Nanobody design against ribosomal protein bS18

The target was small ribosomal subunit protein bS18 from Candidatus Berkelbacteria.

Target sequence: MRKKCIFCQHKVTAIDFKETALLGRFLSSWAKIKPARENGTCAKHQRKLKLAIKNARFMGLMPFTKG

Starting nanobody, numbered sequentially rather than by an antibody scheme: QVQLQESGGGLVQAGGSLRLSCAASGNTSGILVMGWYRQAPGKERELVASILSGGNTNYADSVKGRFTISRDNAKNTVYLQMNSLKPEDTAVYYCAAIDLRLLRSLYVGEDSYSYWGQGTQVTVSS

This is the structural model for those sequences.
Amino acid sequence: MRKKCIFCQHKVTAIDFKETALLGRFLSSWAKIKPARENGTCAKHQRKLKLAIKNARFMGLMPFTKG
Amino acid sequence: QVQLQESGGGLVQAGGSLRLSCAASGNTSGILVMGWYRQAPGKERELVASILSGGNTNYADSVKGRFTISRDNAKNTVYLQMNSLKPEDTAVYYCAAIDLRLLRSLYVGEDSYSYWGQGTQVTVSS
Repeated sequence: MRKKCIFCQHKVTAIDFKETALLGRFLSSWAKIKPARENGTCAKHQRKLKLAIKNARFMGLMPFTKG
Repeated sequence: QVQLQESGGGLVQAGGSLRLSCAASGNTSGILVMGWYRQAPGKERELVASILSGGNTNYADSVKGRFTISRDNAKNTVYLQMNSLKPEDTAVYYCAAIDLRLLRSLYVGEDSYSYWGQGTQVTVSS
């Protein structure tokens, strides 16, 4: 099997909260963070993704949830 | 659309080196990954190396330590430096790219690559 979490494939240790185009793909239309299964991330990188989105929201770069 | 143009293939003796280039043109702003696949006659196409937009790299075990992928963001060009070449590296090498705008999941494989070059032949003689 060749499929794998893209961040695992590339040995990503941190997800840059300033990459908002990338991060935006992982929010629902209600701006909720999508679960790992829906995103295709491993548990480790899902946690890093959540952290990056949280930081981006804090810095005003991305929306908080709408509902 | 994105167009990928490979160059740099050819014939080289075992132990030698080649440098492949892949220039991306068109609507390139959404490219998340650029990479190289290869296919030898009678074999399945396999990933050789890939580079994420942030610079992180991935290598097949068979080429680790011998091949280096790099990127020039200003030119939208990725390079594959192939050192210590072996006859088993003989294949058609394809440049390929993942478009973030078309990607449905971060759980990726060969079918996640939306754009493919025409391929360039690398032949390593013993």

All structures and binding effects here were predicted by a model, and experiments might show something different.

Trial 1. Val33Arg replaced a CDR1 residue that lay against target Ile6. Predicted affinity fell sharply, and the starting design remained the current lead. The variant could not be placed reliably on the target. A long, charged side chain probably did not fit where a small hydrophobic one had met the isoleucine.

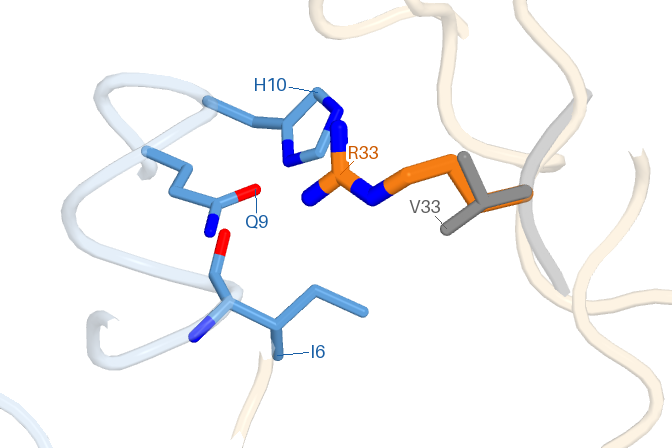
Val33Arg with target Ile6, Gln9 and His10, showing the old side chain in gray, the new one in orange and target residues in blue. Throughout, dashed lines are the polar contacts of just the one model drawn; a bond that most other predictions lack is treated as absent in the text.

Trial 2. Leu106Met/Val108Ile altered CDR3. Leu106 touched target Ile6, Phe7, Phe26 and Thr41, while Val108 touched target Ile6 and hydrogen-bonded through its backbone to Lys4 and Gln9. The pair was predicted to be beneficial and became the current lead. Met106 kept that packing and also reached target Arg25; Ile108 kept the Lys4 bond and Ile6 contact. Flexible methionine may have fitted the surface better, though neither edit was tested alone.

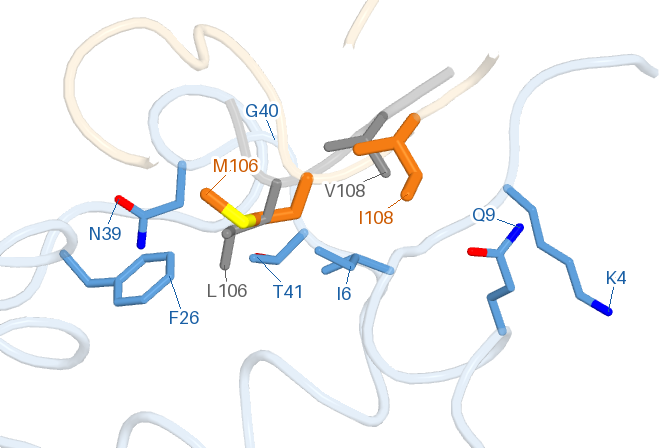
Leu106Met/Val108Ile with target Lys4, Ile6, Phe26, Gly40 and Thr41.

Trial 3. Met106Leu/Tyr107Gln/Gly109Ser restored the leucine at the target's Phe7 and Phe26 patch. Tyr107 lay along target Lys4, Cys5 and Gly40 to Cys42, and Gly109 grazed target Lys3. The predicted effect was negative, so the edits were dropped. Leu106 did not reach target Arg25, Gln107 missed both cysteines, and binder Asp111 lost its salt bridge to target Lys3. Reduced packing may have contributed.

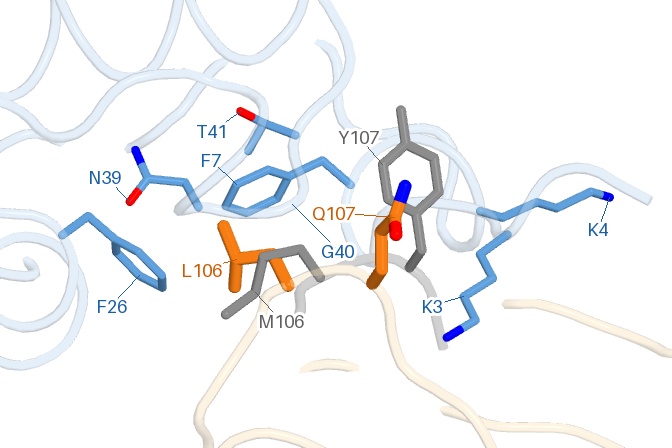
Met106Leu/Tyr107Gln with target Lys3, Lys4, Phe7, Phe26 and Gly40.

Trial 4. Ser50Arg/Tyr107Trp changed a CDR2 serine hydrogen-bonded to target His10 and the tyrosine bonded to the backbone of target Cys42. The combination was expected to hurt badly and was discarded. No dependable bound structure emerged. Both replacements were larger, so either could have crowded the interface.

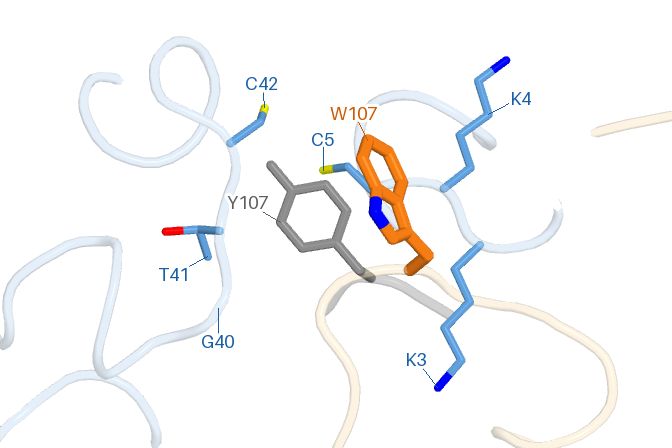
Tyr107Trp with target Lys3 to Cys5 and Gly40 to Cys42.

Trial 5. Gly109Pro replaced a CDR3 glycine in only marginal contact with target Lys3. It was predicted to be strongly deleterious, and the current lead stood. The binding mode was left uncertain. With so little direct contact to lose, the likelier cause was that proline restricted a backbone shape the loop needed.

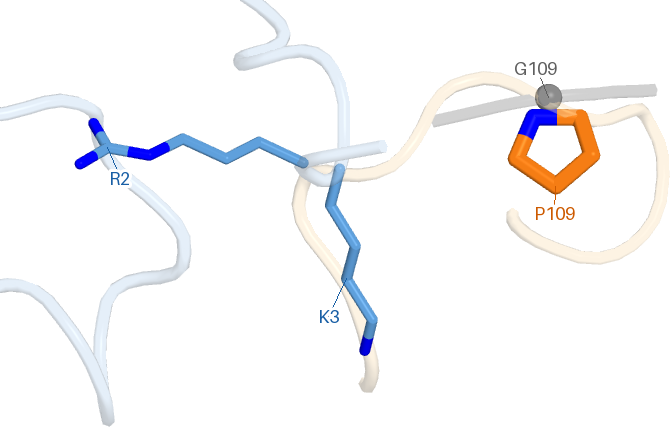
Gly109Pro with target Arg2 and Lys3.

Trial 6. Ser29Asn/Leu52Phe/Ser53Phe spanned CDR1 and CDR2. Ser29 had no consistent partner, Leu52 touched target Ile6 and His10, and Ser53 brushed target Glu19. Predicted affinity rose, and all three edits were carried forward. The binder shifted, with Phe52 against target Phe7, His10, Val12 and Leu22, and Phe53 against target Ala21, Leu22 and Arg25. The backbones of binder Asn29 and Ile31 now bonded to that arginine, while CDR3 lost bonds to it. Aromatic coverage of the hydrophobic helix surfaces plausibly helped, but the edits' shares could not be separated.

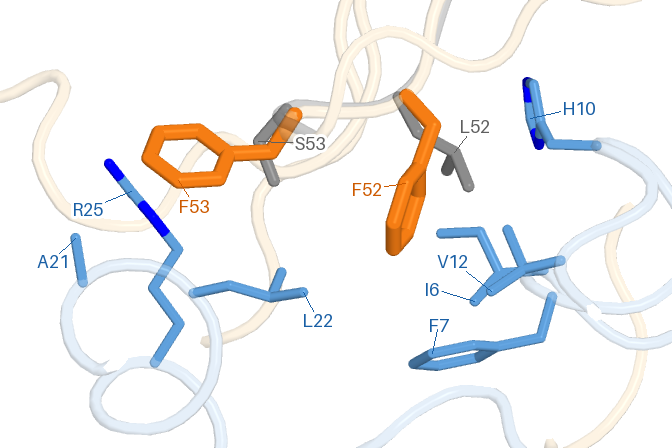
Leu52Phe/Ser53Phe with target Phe7, His10, Val12, Ala21, Leu22 and Arg25.

Trial 7. Leu100Val shortened a CDR3 side chain resting on target Arg25, Phe26 and Asn39. The edit was expected to enhance affinity and joined the current lead. Val100 kept those neighbors and added a backbone hydrogen bond to target Lys34. Binder Ser105 and Met106 gained backbone bonds to target Gly40 and Thr41, suggesting that the smaller residue let the loop settle closer.

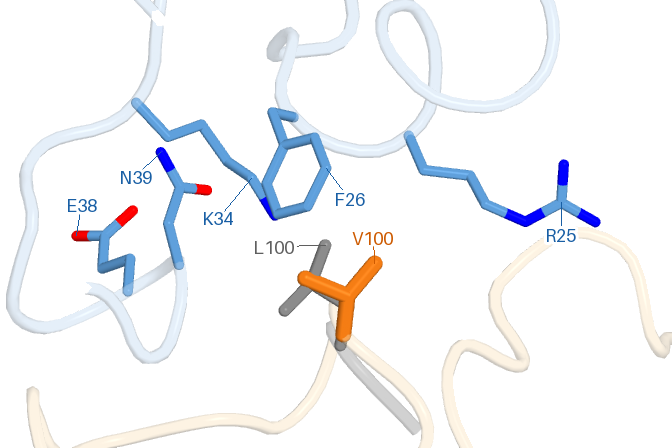
Leu100Val with target Arg25, Phe26, Lys34 and Asn39.

Trial 8. Leu32His/Tyr113Asn replaced a CDR1 leucine contacting target Ile6 and Phe26 and a CDR3 tyrosine that scarcely reached target Gln9. The predicted effect was strongly negative, and neither edit was kept. There was no trustworthy complex to inspect. Polar histidine may have suited the hydrophobic patch poorly, or the tyrosine may have supported its own loop.

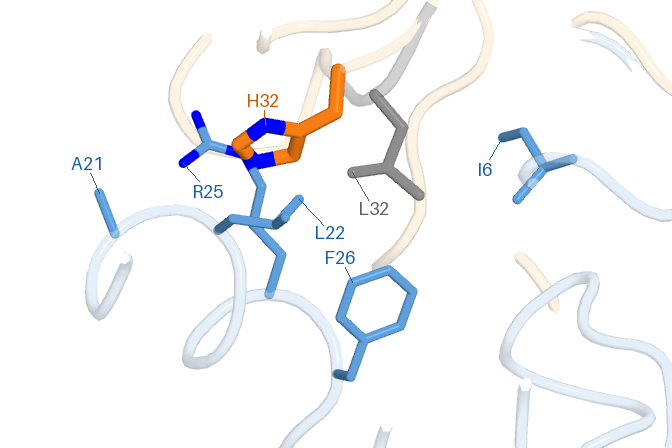
Leu32His with target Ile6, Leu22, Arg25 and Phe26.

Trial 9. Leu32Pro/Tyr107Phe changed the same leucine and the tyrosine that now lay on target Lys3, Lys4 and Cys5. Predicted affinity fell steeply, leaving the current lead in place. In a shifted pose, Phe107 still made close contacts, but Pro32 lost target Phe26, and binder Asn29 and Ile31 lost their bonds to target Arg25. Proline may have distorted CDR1, although its effect was not isolated.

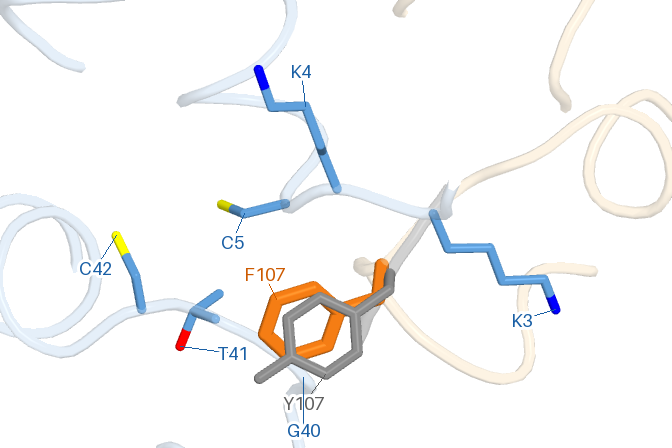
Tyr107Phe with target Lys3, Lys4, Cys5, Gly40 and Thr41.

Trial 10. Ile98Val/Asp111Tyr edited CDR3, where Ile98 touched target Ile6 and Asp111 formed a salt bridge with target Lys3. The pair was predicted to be about neutral and was not adopted. Val98 hardly reached the isoleucine, and Tyr111 found no stable partner. Neither original contact appeared essential.

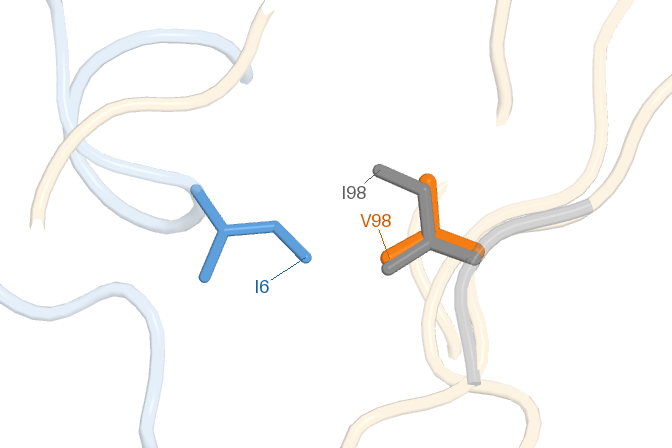
Ile98Val with target Ile6.

Trial 11. Asn29Trp/Ser50Arg replaced an asparagine whose backbone bonded to target Arg25 and the serine bonded to target His10. The edits were expected to reduce affinity greatly and were rejected. Trp29 kept the backbone bond and lay on target Gly24 and Arg25. Arg50 touched target His10 but hydrogen-bonded to Gln9 instead, and binder Asn58 and Ile98 lost contacts. As in trial 4, arginine may have been too bulky here.

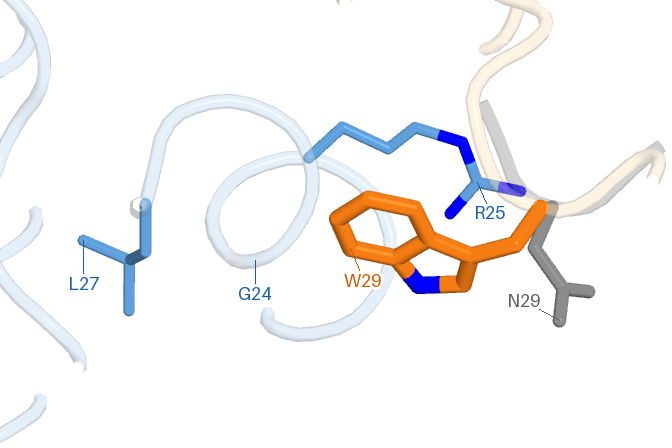
Asn29Trp with target Gly24, Arg25 and Leu27.

Trial 12. Gly30Leu/Ser105Thr changed a CDR1 glycine skimming target Arg25 and a CDR3 serine with backbone bonds to target Arg37 and Gly40. A large fall in predicted affinity ruled the pair out. The binder moved, and Leu30 met target Ala21, but Thr105 lost the serine's bonds and CDR1 lost its bonds to target Arg25. Either edit could have disturbed its loop's conformation.

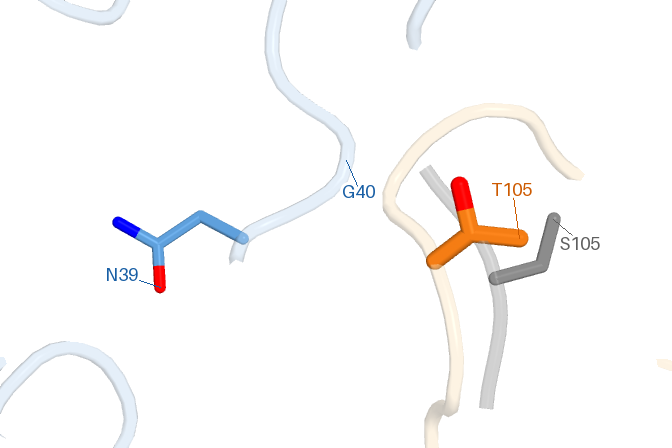
Ser105Thr with target Asn39 and Gly40.

Trial 13. Ile51Gln/Leu103His involved residues with only glancing contacts, Ile51 near target His10 and Leu103 near target Arg37 to Gly40. The variant was predicted to be highly deleterious and was set aside. The new residues stayed just as peripheral, while binder Ile98, Met106 and Ile108 lost contacts. Contacts at the edited sites did not explain the drop.

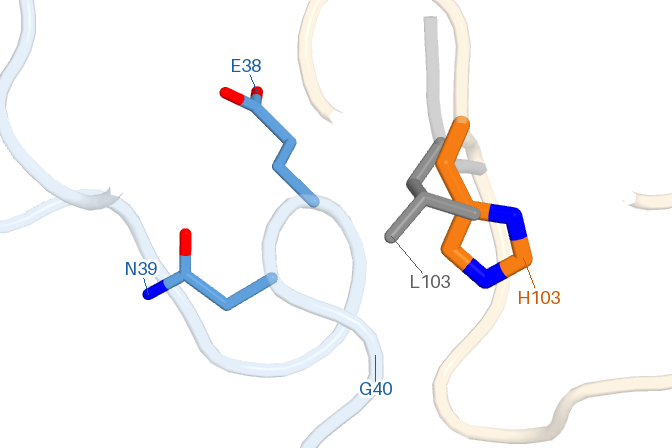
Leu103His with target Glu38, Asn39 and Gly40.

Trial 14. Gly54Leu/Tyr107Glu replaced a CDR2 glycine with no lasting target contact and the tyrosine alongside target Lys3, Lys4 and Cys5. The edits were expected to help, and the variant became the current lead. Leu54 reached target Glu19 and Leu22, Glu107 lay against both lysines, and binder Ile108 gained a backbone bond to target Gln9. Added hydrophobic coverage and complementary charge were both plausible causes, though Glu107 showed no salt bridge.

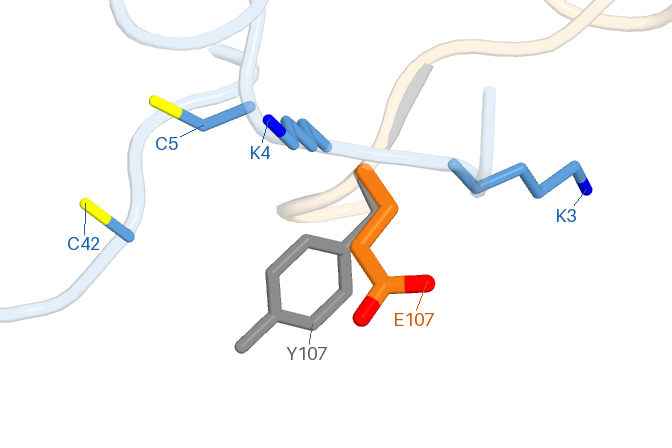
Tyr107Glu with target Lys3, Lys4, Cys5 and Cys42.

Trial 15. Leu32Gly/Phe52Leu/Ser105Val altered every CDR. Leu32 touched target Ile6, Arg25 and Phe26; Phe52 covered target Ile6, Phe7, His10, Val12 and Leu22; and Ser105 shared a backbone bond with target Arg37. Predicted affinity fell far below that of the current lead, which was retained. Val105 kept the bond, but Gly32 lost nearly all contact and Leu52 no longer reached target Val12 or Leu22. Lost hydrophobic packing was a likely cause.

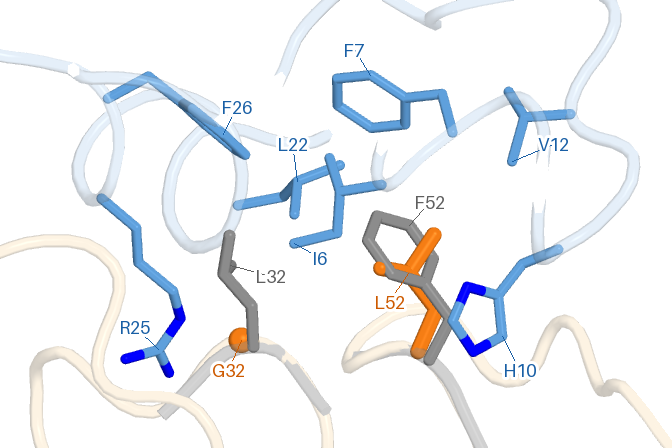
Leu32Gly/Phe52Leu with target Ile6, Phe7, His10, Val12, Leu22 and Phe26.

Trial 16. Leu32Ile/Asp111Ile changed the leucine on target Ile6, Arg25 and Phe26 and the aspartate paired with target Lys3. The predicted effect was large and negative, so both edits were dropped. Ile32 kept the same neighbors, Ile111 traded the salt bridge for contact with target Gln9, and binder Val33 and Met106 lost some packing. Since trial 10 had tolerated losing that bridge, isoleucine's branched shape at either site seemed a likelier explanation.

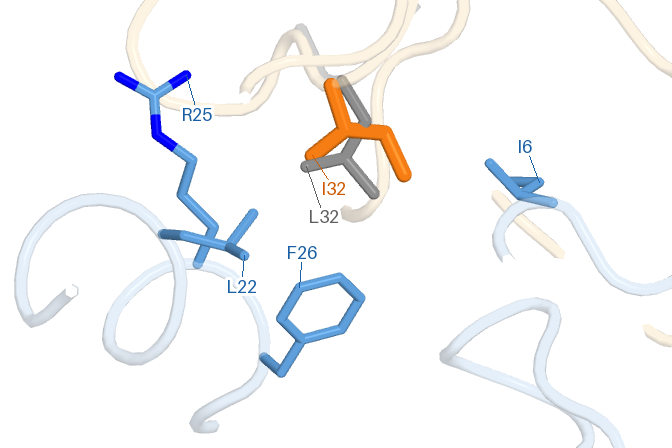
Leu32Ile with target Ile6, Leu22, Arg25 and Phe26.

Trial 17. Ser50Met/Gly109Ser replaced the hydrogen-bond partner of target His10 and the glycine at the edge of target Lys3. The pair was expected to hurt severely and was not kept. Its position on the target could not be established. Methionine may have crowded the histidine, or serine may have constrained CDR3; both readings fitted the earlier edits at these positions.

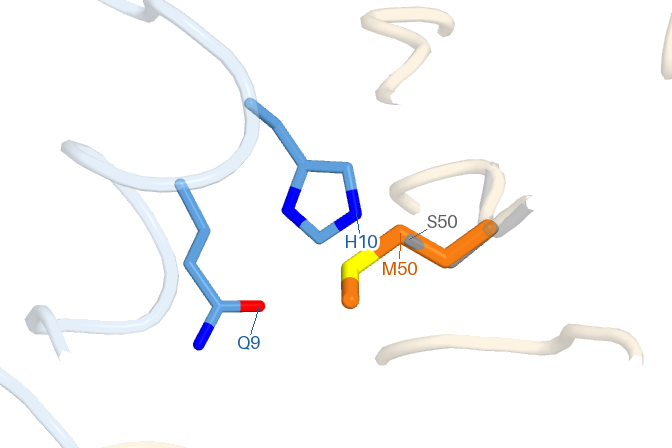
Ser50Met with target Gln9 and His10.

Trial 18. Leu54Phe/Val100Arg enlarged the leucine on target Glu19 and Leu22 and the valine on target Arg25, Phe26 and Asn39. The edits were expected to reduce affinity sharply, and the current lead was unchanged. Phe54 kept the leucine's partners. Arg100 bonded to the backbones of target Arg25 and Leu27, but left Phe26 and Asn39 and sat close to Lys34. Charge repulsion and lost packing may have outweighed the new bonds, though a cost from Phe54 could not be excluded.

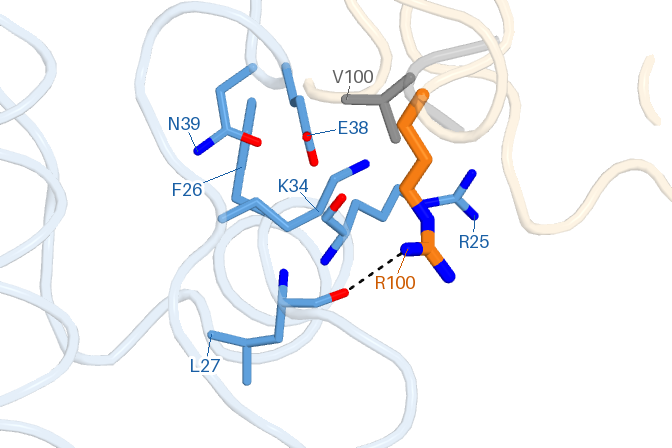
Val100Arg with target Arg25, Phe26, Leu27, Lys34 and Asn39.

The best design overall came from trial 14 and carried Ser29Asn/Leu52Phe/Ser53Phe/Gly54Leu/Leu100Val/Leu106Met/Tyr107Glu/Val108Ile. Its predicted affinity was far above that of the starting nanobody, and its interface was modelled with confidence.

Final sequence: QVQLQESGGGLVQAGGSLRLSCAASGNTNGILVMGWYRQAPGKERELVASIFFLGNTNYADSVKGRFTISRDNAKNTVYLQMNSLKPEDTAVYYCAAIDVRLLRSMEIGEDSYSYWGQGTQVTVSS

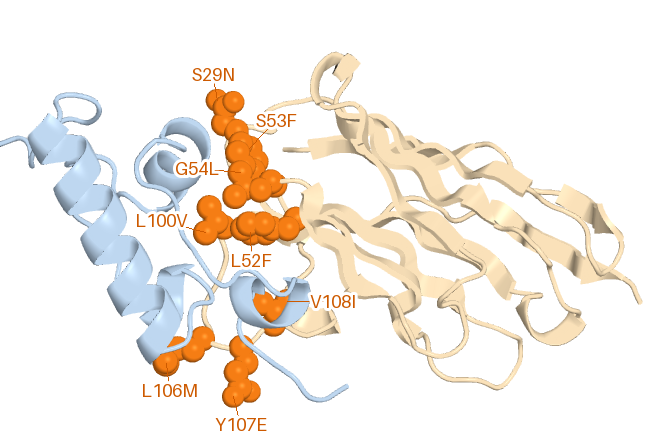
The whole final complex, with the target in pale blue, the binder in pale orange and side chains that differ from the start as orange spheres.

Against this target, the predictions favored hydrophobic coverage of its Ile6, Phe7, Val12, Leu22 and Phe26. The binder supplied this with Leu32 and Val33 in CDR1, aromatic Phe52 and Phe53 beside Leu54 in CDR2, and Val100 and Ile108 in CDR3. Only the benefit of compact Val100 was isolated; the other gains came in groups. Binder Met106 ended up against target Ala36, Arg37 and Cys42.

Around that core, the predictions favored a small hydrogen-bonding serine at binder position 50 for target His10, and loop shapes that preserved backbone bonds to target Lys4, Gln9, Arg25 and Arg37. Acidic residues at binder positions 107 and 111 suited target Lys3 and Lys4, although the salt bridge appeared dispensable.

They disfavored arginine at binder position 33 and proline at 109, each tested alone. Combined edits also argued, less directly, against replacing binder Leu32, shrinking Phe52, placing long side chains at 50 or branched ones at 105, and putting a positive charge at 100 beside target Lys34.